# Substitutions in a minibinder against a DUF1232 domain-containing protein

The starting design is a 66-residue minibinder that lays two helices against a DUF1232 domain-containing protein from Methanobacteriaceae. Every structure and every judgment about binding here comes from computation, not measurement.

Target sequence: MPKIFKEFYDALTENLDSYNGQYASFIDNGPKLYKLLSNLLMNYNKELDSEDKMKINAAISYYVVPLDVIPESEYGPYGYIDDIYICVYVIKDLIKKYGIEEINQFWEEIEELSEVIEESYEKTTILLDDTDEILKYIGLIE

Starting design: NHPPTRSEKRVFRLIRILQNPRKMHRASIARLKAEGTGEARSKARDTTKKINVINLLISLLREKVQ

Folding the sequences together gives this model.
Amino acid sequence: MPKIFKEFYDALTENLDSYNGQYASFIDNGPKLYKLLSNLLMNYNKELDSEDKMKINAAISYYVVPLDVIPESEYGPYGYIDDIYICVYVIKDLIKKYGIEEINQFWEEIEELSEVIEESYEKTTILLDDTDEILKYIGLIE
Amino acid sequence: NHPPTRSEKRVFRLIRILQNPRKMHRASIARLKAEGTGEARSKARDTTKKINVINLLISLLREKVQ
């Protein structure tokens, strides 16, 4: 993971650590999915076409834009639900196109990638009301 | 003057989406530094990390369109 992405990853994990585990466990999937996307963007770039690179960029971008839909100040660690959804949305598309074995080469976590994706998608889609608005905002649809 | 392709239009849109938040984050850092508390300084450092990610993402997008 490049230094700039690593520094922000550390900020994400430090922020979640400040809640002392007082949140649903799927929230911890957020930094892991961010790490996977950053690894793909930097280390699988020769195989990714330009549209896929743009989609990965959009998912990472969502973590760094100021968005008031689910602000952390109001929702604590659950302010990351839409970030997790965006990451899963893009990763599911990449898995469909390139295959899970290709994507799994860039997965550095102990958990099974397929299980993390399934849990994160299920939990976020139950909790989010309007996923199309989020996707349109960051440029993933339309 | 050649009109941009569909792919180029999507890249330009994402660059624009990133430029506005970068400006807002810079303003937020200025306000946090003026506040001067330890918590405000910590938030300013985290916001700086967001700007660094934005700059890298814009750089990668610009390589595609040159």

The binder's first helix runs from Arg10, which forms a salt bridge with target Glu51, to His25, which hydrogen-bonds to the backbone of target Val64. Its second helix rests Val53, Leu56, Leu57 and Leu60 on a largely nonpolar target surface that includes Ile4, Phe5, Phe8 and Leu41.

## 1. V11M+L14V

Can V11M+L14V be regarded as beneficial for engaging the target? No, it is predicted to be detrimental. In the starting design, binder Leu14 lies against target Met54, Asn57 and Ala58, while binder Val11 only grazes Met54. The variant cannot be placed reliably on the target, so its contacts are unknown. A shorter valine may underfill the space of Leu14, but either substitution could be responsible.

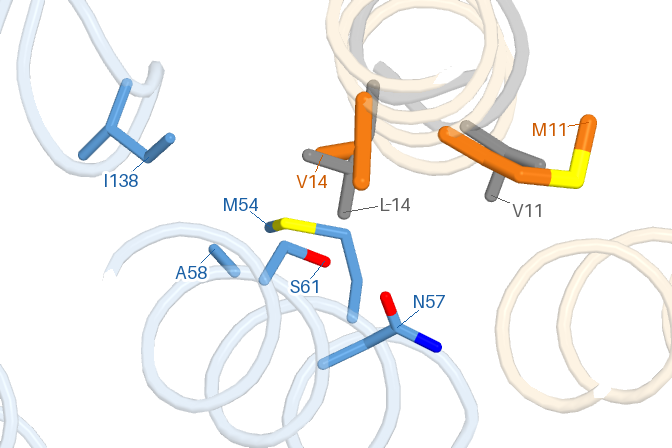
V11M+L14V near target Met54, Asn57 and Ala58, with old side chains in gray, new ones in orange and target residues in blue. Here and below, any dashes link polar atoms that lie close in one sampled model; some don't hold up in repeat predictions, and the text doesn't count them.

## 2. L60E

L60E: keep or toss, binding-wise? Toss; predicted binding worsens. Binder Leu60 makes a nonpolar contact with target Leu41, and the glutamate variant yields no trustworthy bound arrangement. A plausible reason is the cost of drawing a charged group out of water to sit beside a leucine.

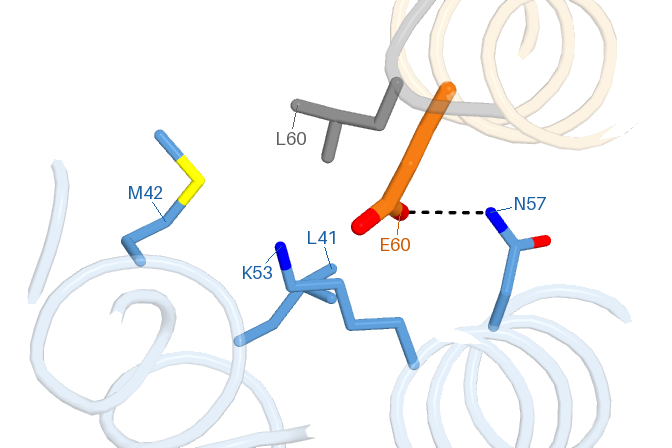
L60E with target Leu41, Met42, Lys53 and Asn57.

## 3. K49I+L57F

Does K49I+L57F compromise binding? Yes, modelled binding is compromised. Binder Lys49 lies along target Glu7 and Phe8, and binder Leu57 nestles among target Phe5, Asn57, Ile60 and Ser61. How the variant docks is uncertain. Phenylalanine may be too bulky for such close surroundings, although its effect cannot be separated from that of K49I.

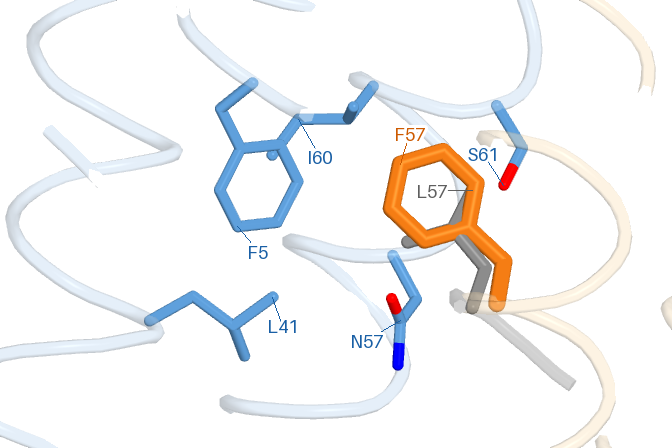
L57F with target Phe5, Leu41, Asn57, Ile60 and Ser61.

## 4. L56F

What is the verdict on L56F? Detrimental, by prediction. Binder Leu56 rests against target Ile4 and Phe5, and no dependable placement emerges for the variant. Both side chains are hydrophobic, so the loss suggests that size or shape matters here, with leucine fitting better than a flat, rigid ring.

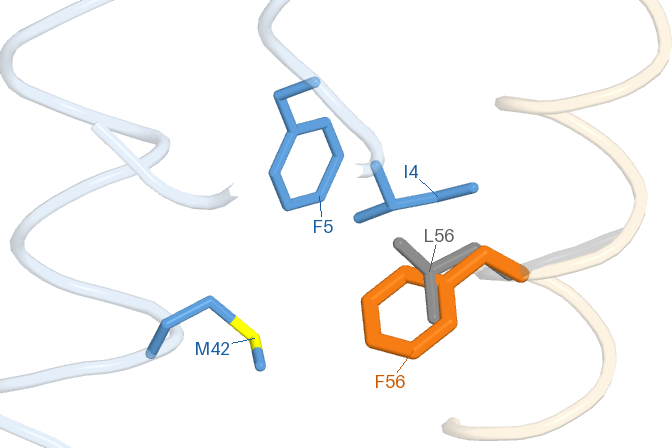
L56F with target Ile4, Phe5 and Met42.

## 5. D46A

How does D46A alter the interaction between binder and target? It leaves the computed interaction essentially unaltered. Binder Asp46 only brushes target Ala11, and alanine makes no consistent contact, so the acidic group appears to matter little. The starting design remains the best design so far.

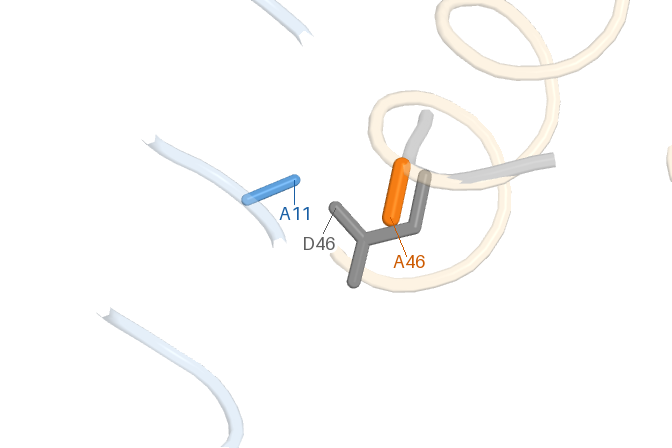
D46A with target Ala11.

## 6. K64L

Can K64L be regarded as beneficial for engaging the target? Yes, the predicted benefit is large. Binder Lys64 lies against target Lys53, bringing like charges close together. Leucine keeps that contact and also reaches target Ser50 and Met54, probably trading repulsion for nonpolar packing.

The first helix gains as well: binder Arg10 hydrogen-bonds to the backbone of target Gly139, and binder Leu14 and Ile17 meet target Ile138 and Tyr137, respectively. K64L is carried forward in the best design so far.

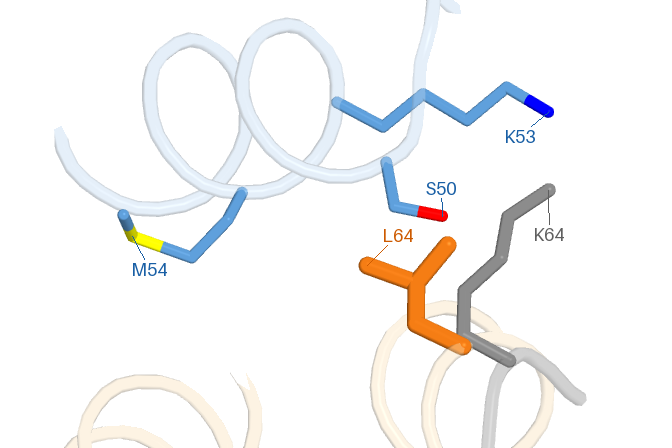
K64L with target Ser50, Lys53 and Met54.

## 7. R13K+V53A

R13K+V53A: keep or toss? Toss; predicted binding worsens sharply. Binder Lys13 preserves arginine's hydrogen bonds to the backbone of target Lys136 and Tyr137. Binder Val53, however, touches target Phe5, Phe8 and Val64, whereas alanine reaches only Phe5. Target Val64 also loses its hydrogen bond with binder His25 and its packing with binder Lys50. The contacts point toward an underfilled hydrophobic site, though V53A is not tested alone.

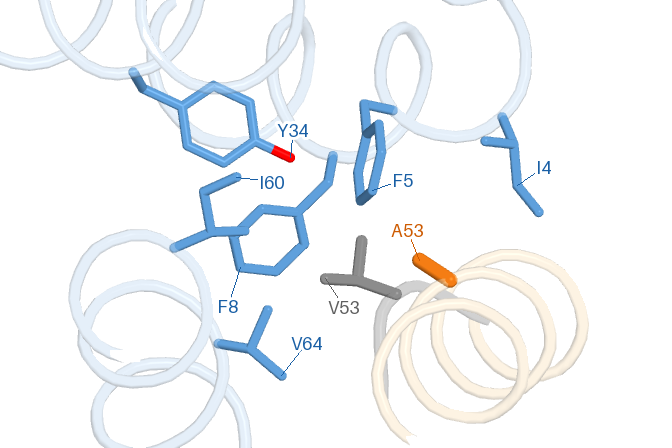
V53A with target residues including Phe5, Phe8 and Val64.

## 8. K50N+L56F

Is binding compromised by K50N+L56F? Yes, severely, according to the prediction. Binder Lys50 stretches across target Phe8 and Val64, while the shorter asparagine hardly reaches Phe8. Binder Phe56 retains target Ile4 and Phe5 and adds Met42, but binder Arg13, Pro21 and His25 lose links to target Lys136, Pro66 and Val64, respectively. L56F is unfavorable alone in the starting design, so both substitutions may contribute. An added contact need not mean a better overall fit.

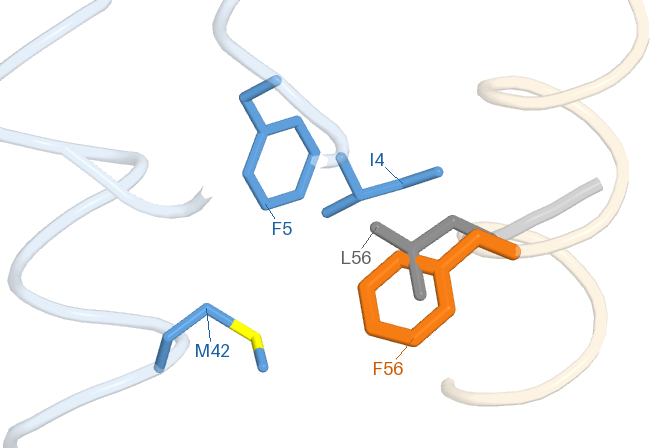
The L56F substitution beside target Ile4, Phe5 and Met42.

## 9. L61V

What is the verdict on L61V? Strongly detrimental to modelled binding. Binder Leu61 sits against target Asn57, which valine only skims. On the binder's other helix, Arg10 loses its hydrogen bond to target Gly139, and Leu14 parts from target Ile138. Valine is shorter and less suited to helices, and either property could disturb how the binder sits.

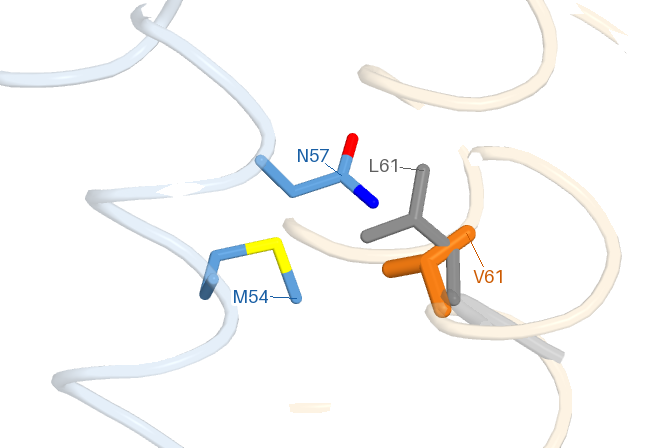
L61V with target Met54 and Asn57.

## 10. S7F

How does S7F change the interaction with the target? The predicted interaction stays about the same. Binder Ser7 has no lasting target contact, whereas phenylalanine lies against target Ser50, Glu51 and Met54. Meanwhile, binder His25 loses its packing with target Pro66. Gain and loss may cancel, or this partly polar patch may offer a ring little. Ser7 stays.

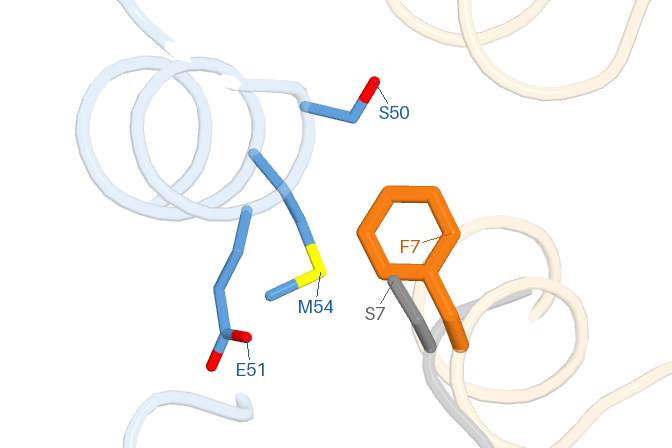
S7F with target Ser50, Glu51 and Met54.

## 11. R10L

Can R10L be considered helpful for engaging the target? No, it is predicted to be highly detrimental. Binder Arg10 forms a salt bridge with target Glu51, leans on Met54 and hydrogen-bonds to the target backbone at Gly139 and Leu140. Leucine maintains none of these contacts. The site seems to need arginine's combination of reach, positive charge and hydrogen-bond donors.

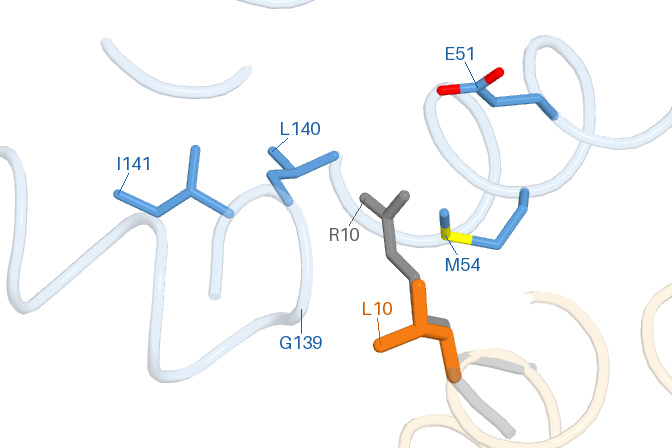
R10L with target Glu51, Met54, Gly139 and Leu140.

## 12. S42K+D46I

S42K+D46I: keep or toss, as far as binding goes? Keep; computed binding improves. Binder position 42 makes no stable target contact as serine or lysine, and position 46 swaps a glancing contact with target Ala11 for one with Tyr75. Binder Arg13 even loses its hydrogen bond to target Tyr137. These contacts do not explain the gain, and neither substitution can be credited alone. Both join K64L in the best design so far.

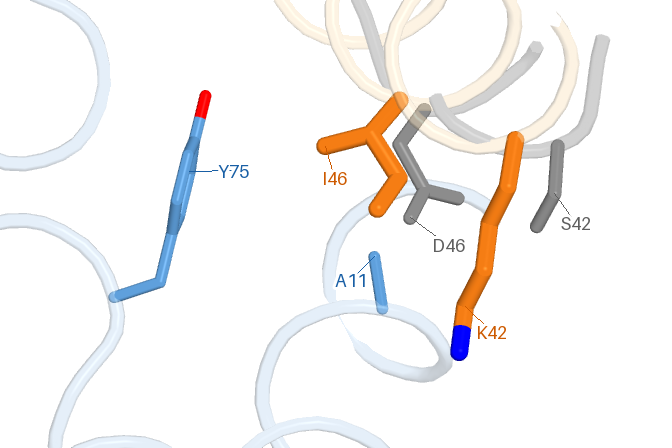
S42K+D46I with target Ala11 and Tyr75.

## 13. L61V

Does L61V compromise binding once S42K+D46I is in place? Yes, predicted binding again falls steeply. Binder Leu61 here touches target Met54 and Asn57, and valine keeps only Asn57. Binder Lys49 gains contact with target Phe8, but binder Leu14 once more loses target Ile138. The repeated pattern suggests that Leu61 also helps seat the neighboring helix.

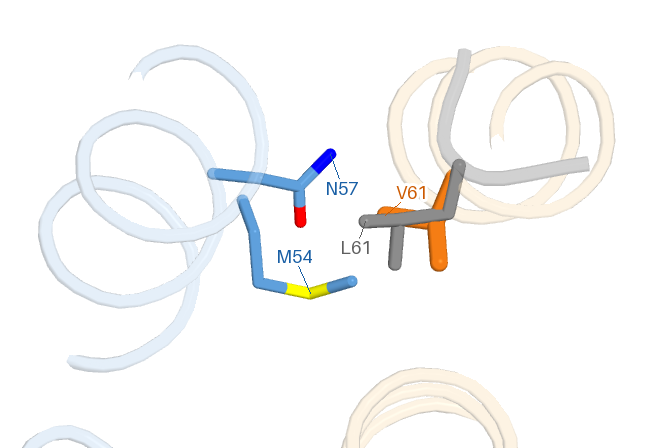
The L61V substitution beside target Met54 and Asn57.

## 14. I17G

What is the verdict on I17G? Roughly neutral in the prediction. Binder Ile17 contacts target Tyr137 and Ile138, and glycine holds neither. Binder Arg6 also loses its salt bridge with target Glu142, and binder Arg10 its hydrogen bonds to target Gly139 and Leu140. The contacts leave this tolerance unexplained, and I17G is not adopted.

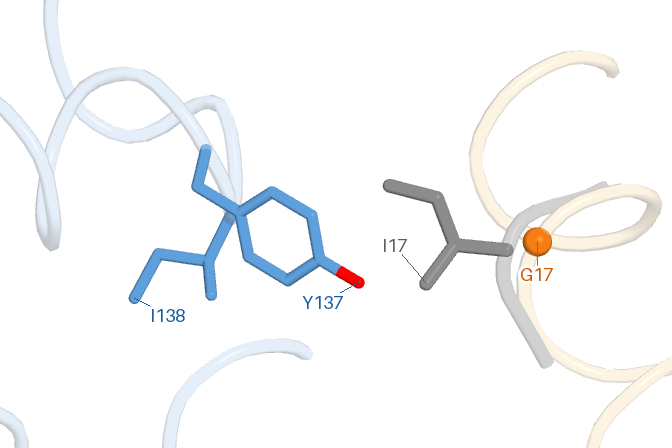
I17G with target Tyr137 and Ile138.

## 15. P21A

How does P21A alter the interaction between binder and target? The modelled interaction is enhanced. Binder Pro21 touches target Val65 and Pro66; alanine keeps only Val65, while binder Arg13 regains its hydrogen bond to the backbone of target Tyr137. Proline lacks the amide hydrogen used in helical hydrogen bonding, so alanine may let the first helix settle more favorably. P21A is carried forward.

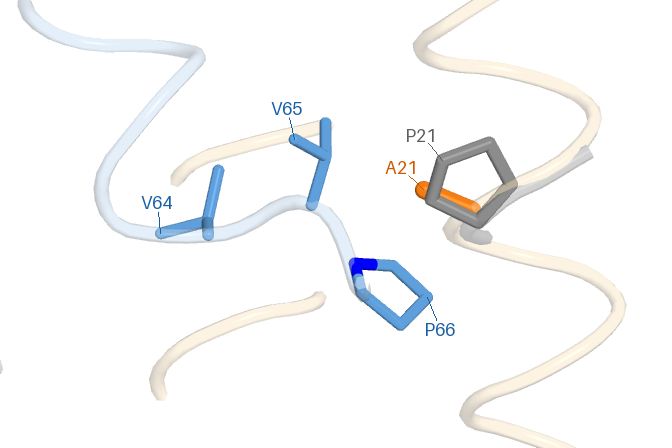
P21A with target Val64, Val65 and Pro66.

## 16. R6K+R13K

Can R6K+R13K be regarded as beneficial for engaging the target? No, it is predicted to be inconsequential. Binder Lys6 lacks arginine's salt bridge with target Glu142, and binder Lys13 bonds to the backbone of target Lys136 but no longer Tyr137. The lost links appear dispensable, which adds to the suspicion that V53A drives the decline with R13K+V53A. Both arginines stay.

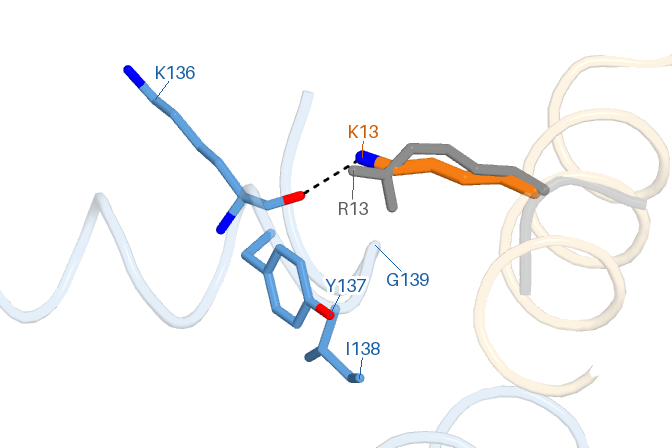
R13K with target Lys136, Tyr137, Ile138 and Gly139.

## The final design and what the target wants

The best design overall carries P21A+S42K+D46I+K64L. It is predicted to bind far better than the start, and its interface is modelled with confidence.

Final design: NHPPTRSEKRVFRLIRILQNARKMHRASIARLKAEGTGEARKKARITTKKINVINLLISLLRELVQ

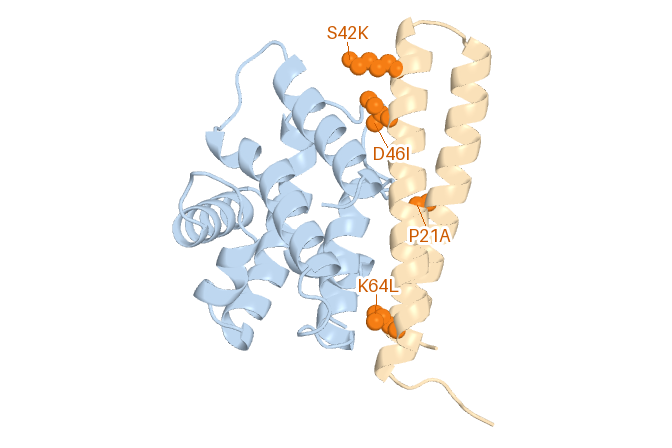
The final complex, with the target in pale blue, the binder in pale orange and the side chains of P21A+S42K+D46I+K64L as orange spheres.

On the binder's second helix, the predictions favor a stripe of medium-sized aliphatic side chains: Leu56 against target Ile4 and Phe5, Leu60 against target Leu41, Leu61 against target Asn57, and Leu64 beside target Lys53 and Met54. Binder Lys50, Val53 and Leu57 also look worth keeping, though the evidence comes only from paired substitutions. Binder Lys42 and Ile46 are favored together, for unclear reasons.

On the first helix, the predictions favor arginine at position 10, facing target Glu51, and alanine over proline at 21. Binder Leu14 probably helps too, while the substitutions tried at binder positions 6, 7, 13 and 17 appear to be tolerated.

In the binder, the predictions argue against lysine at 64, glutamate at 60, phenylalanine at 56, valine at 61 and leucine at 10. Overall, this target seems to reward well-fitted nonpolar side chains and a well-placed positive charge more than extra contact for its own sake.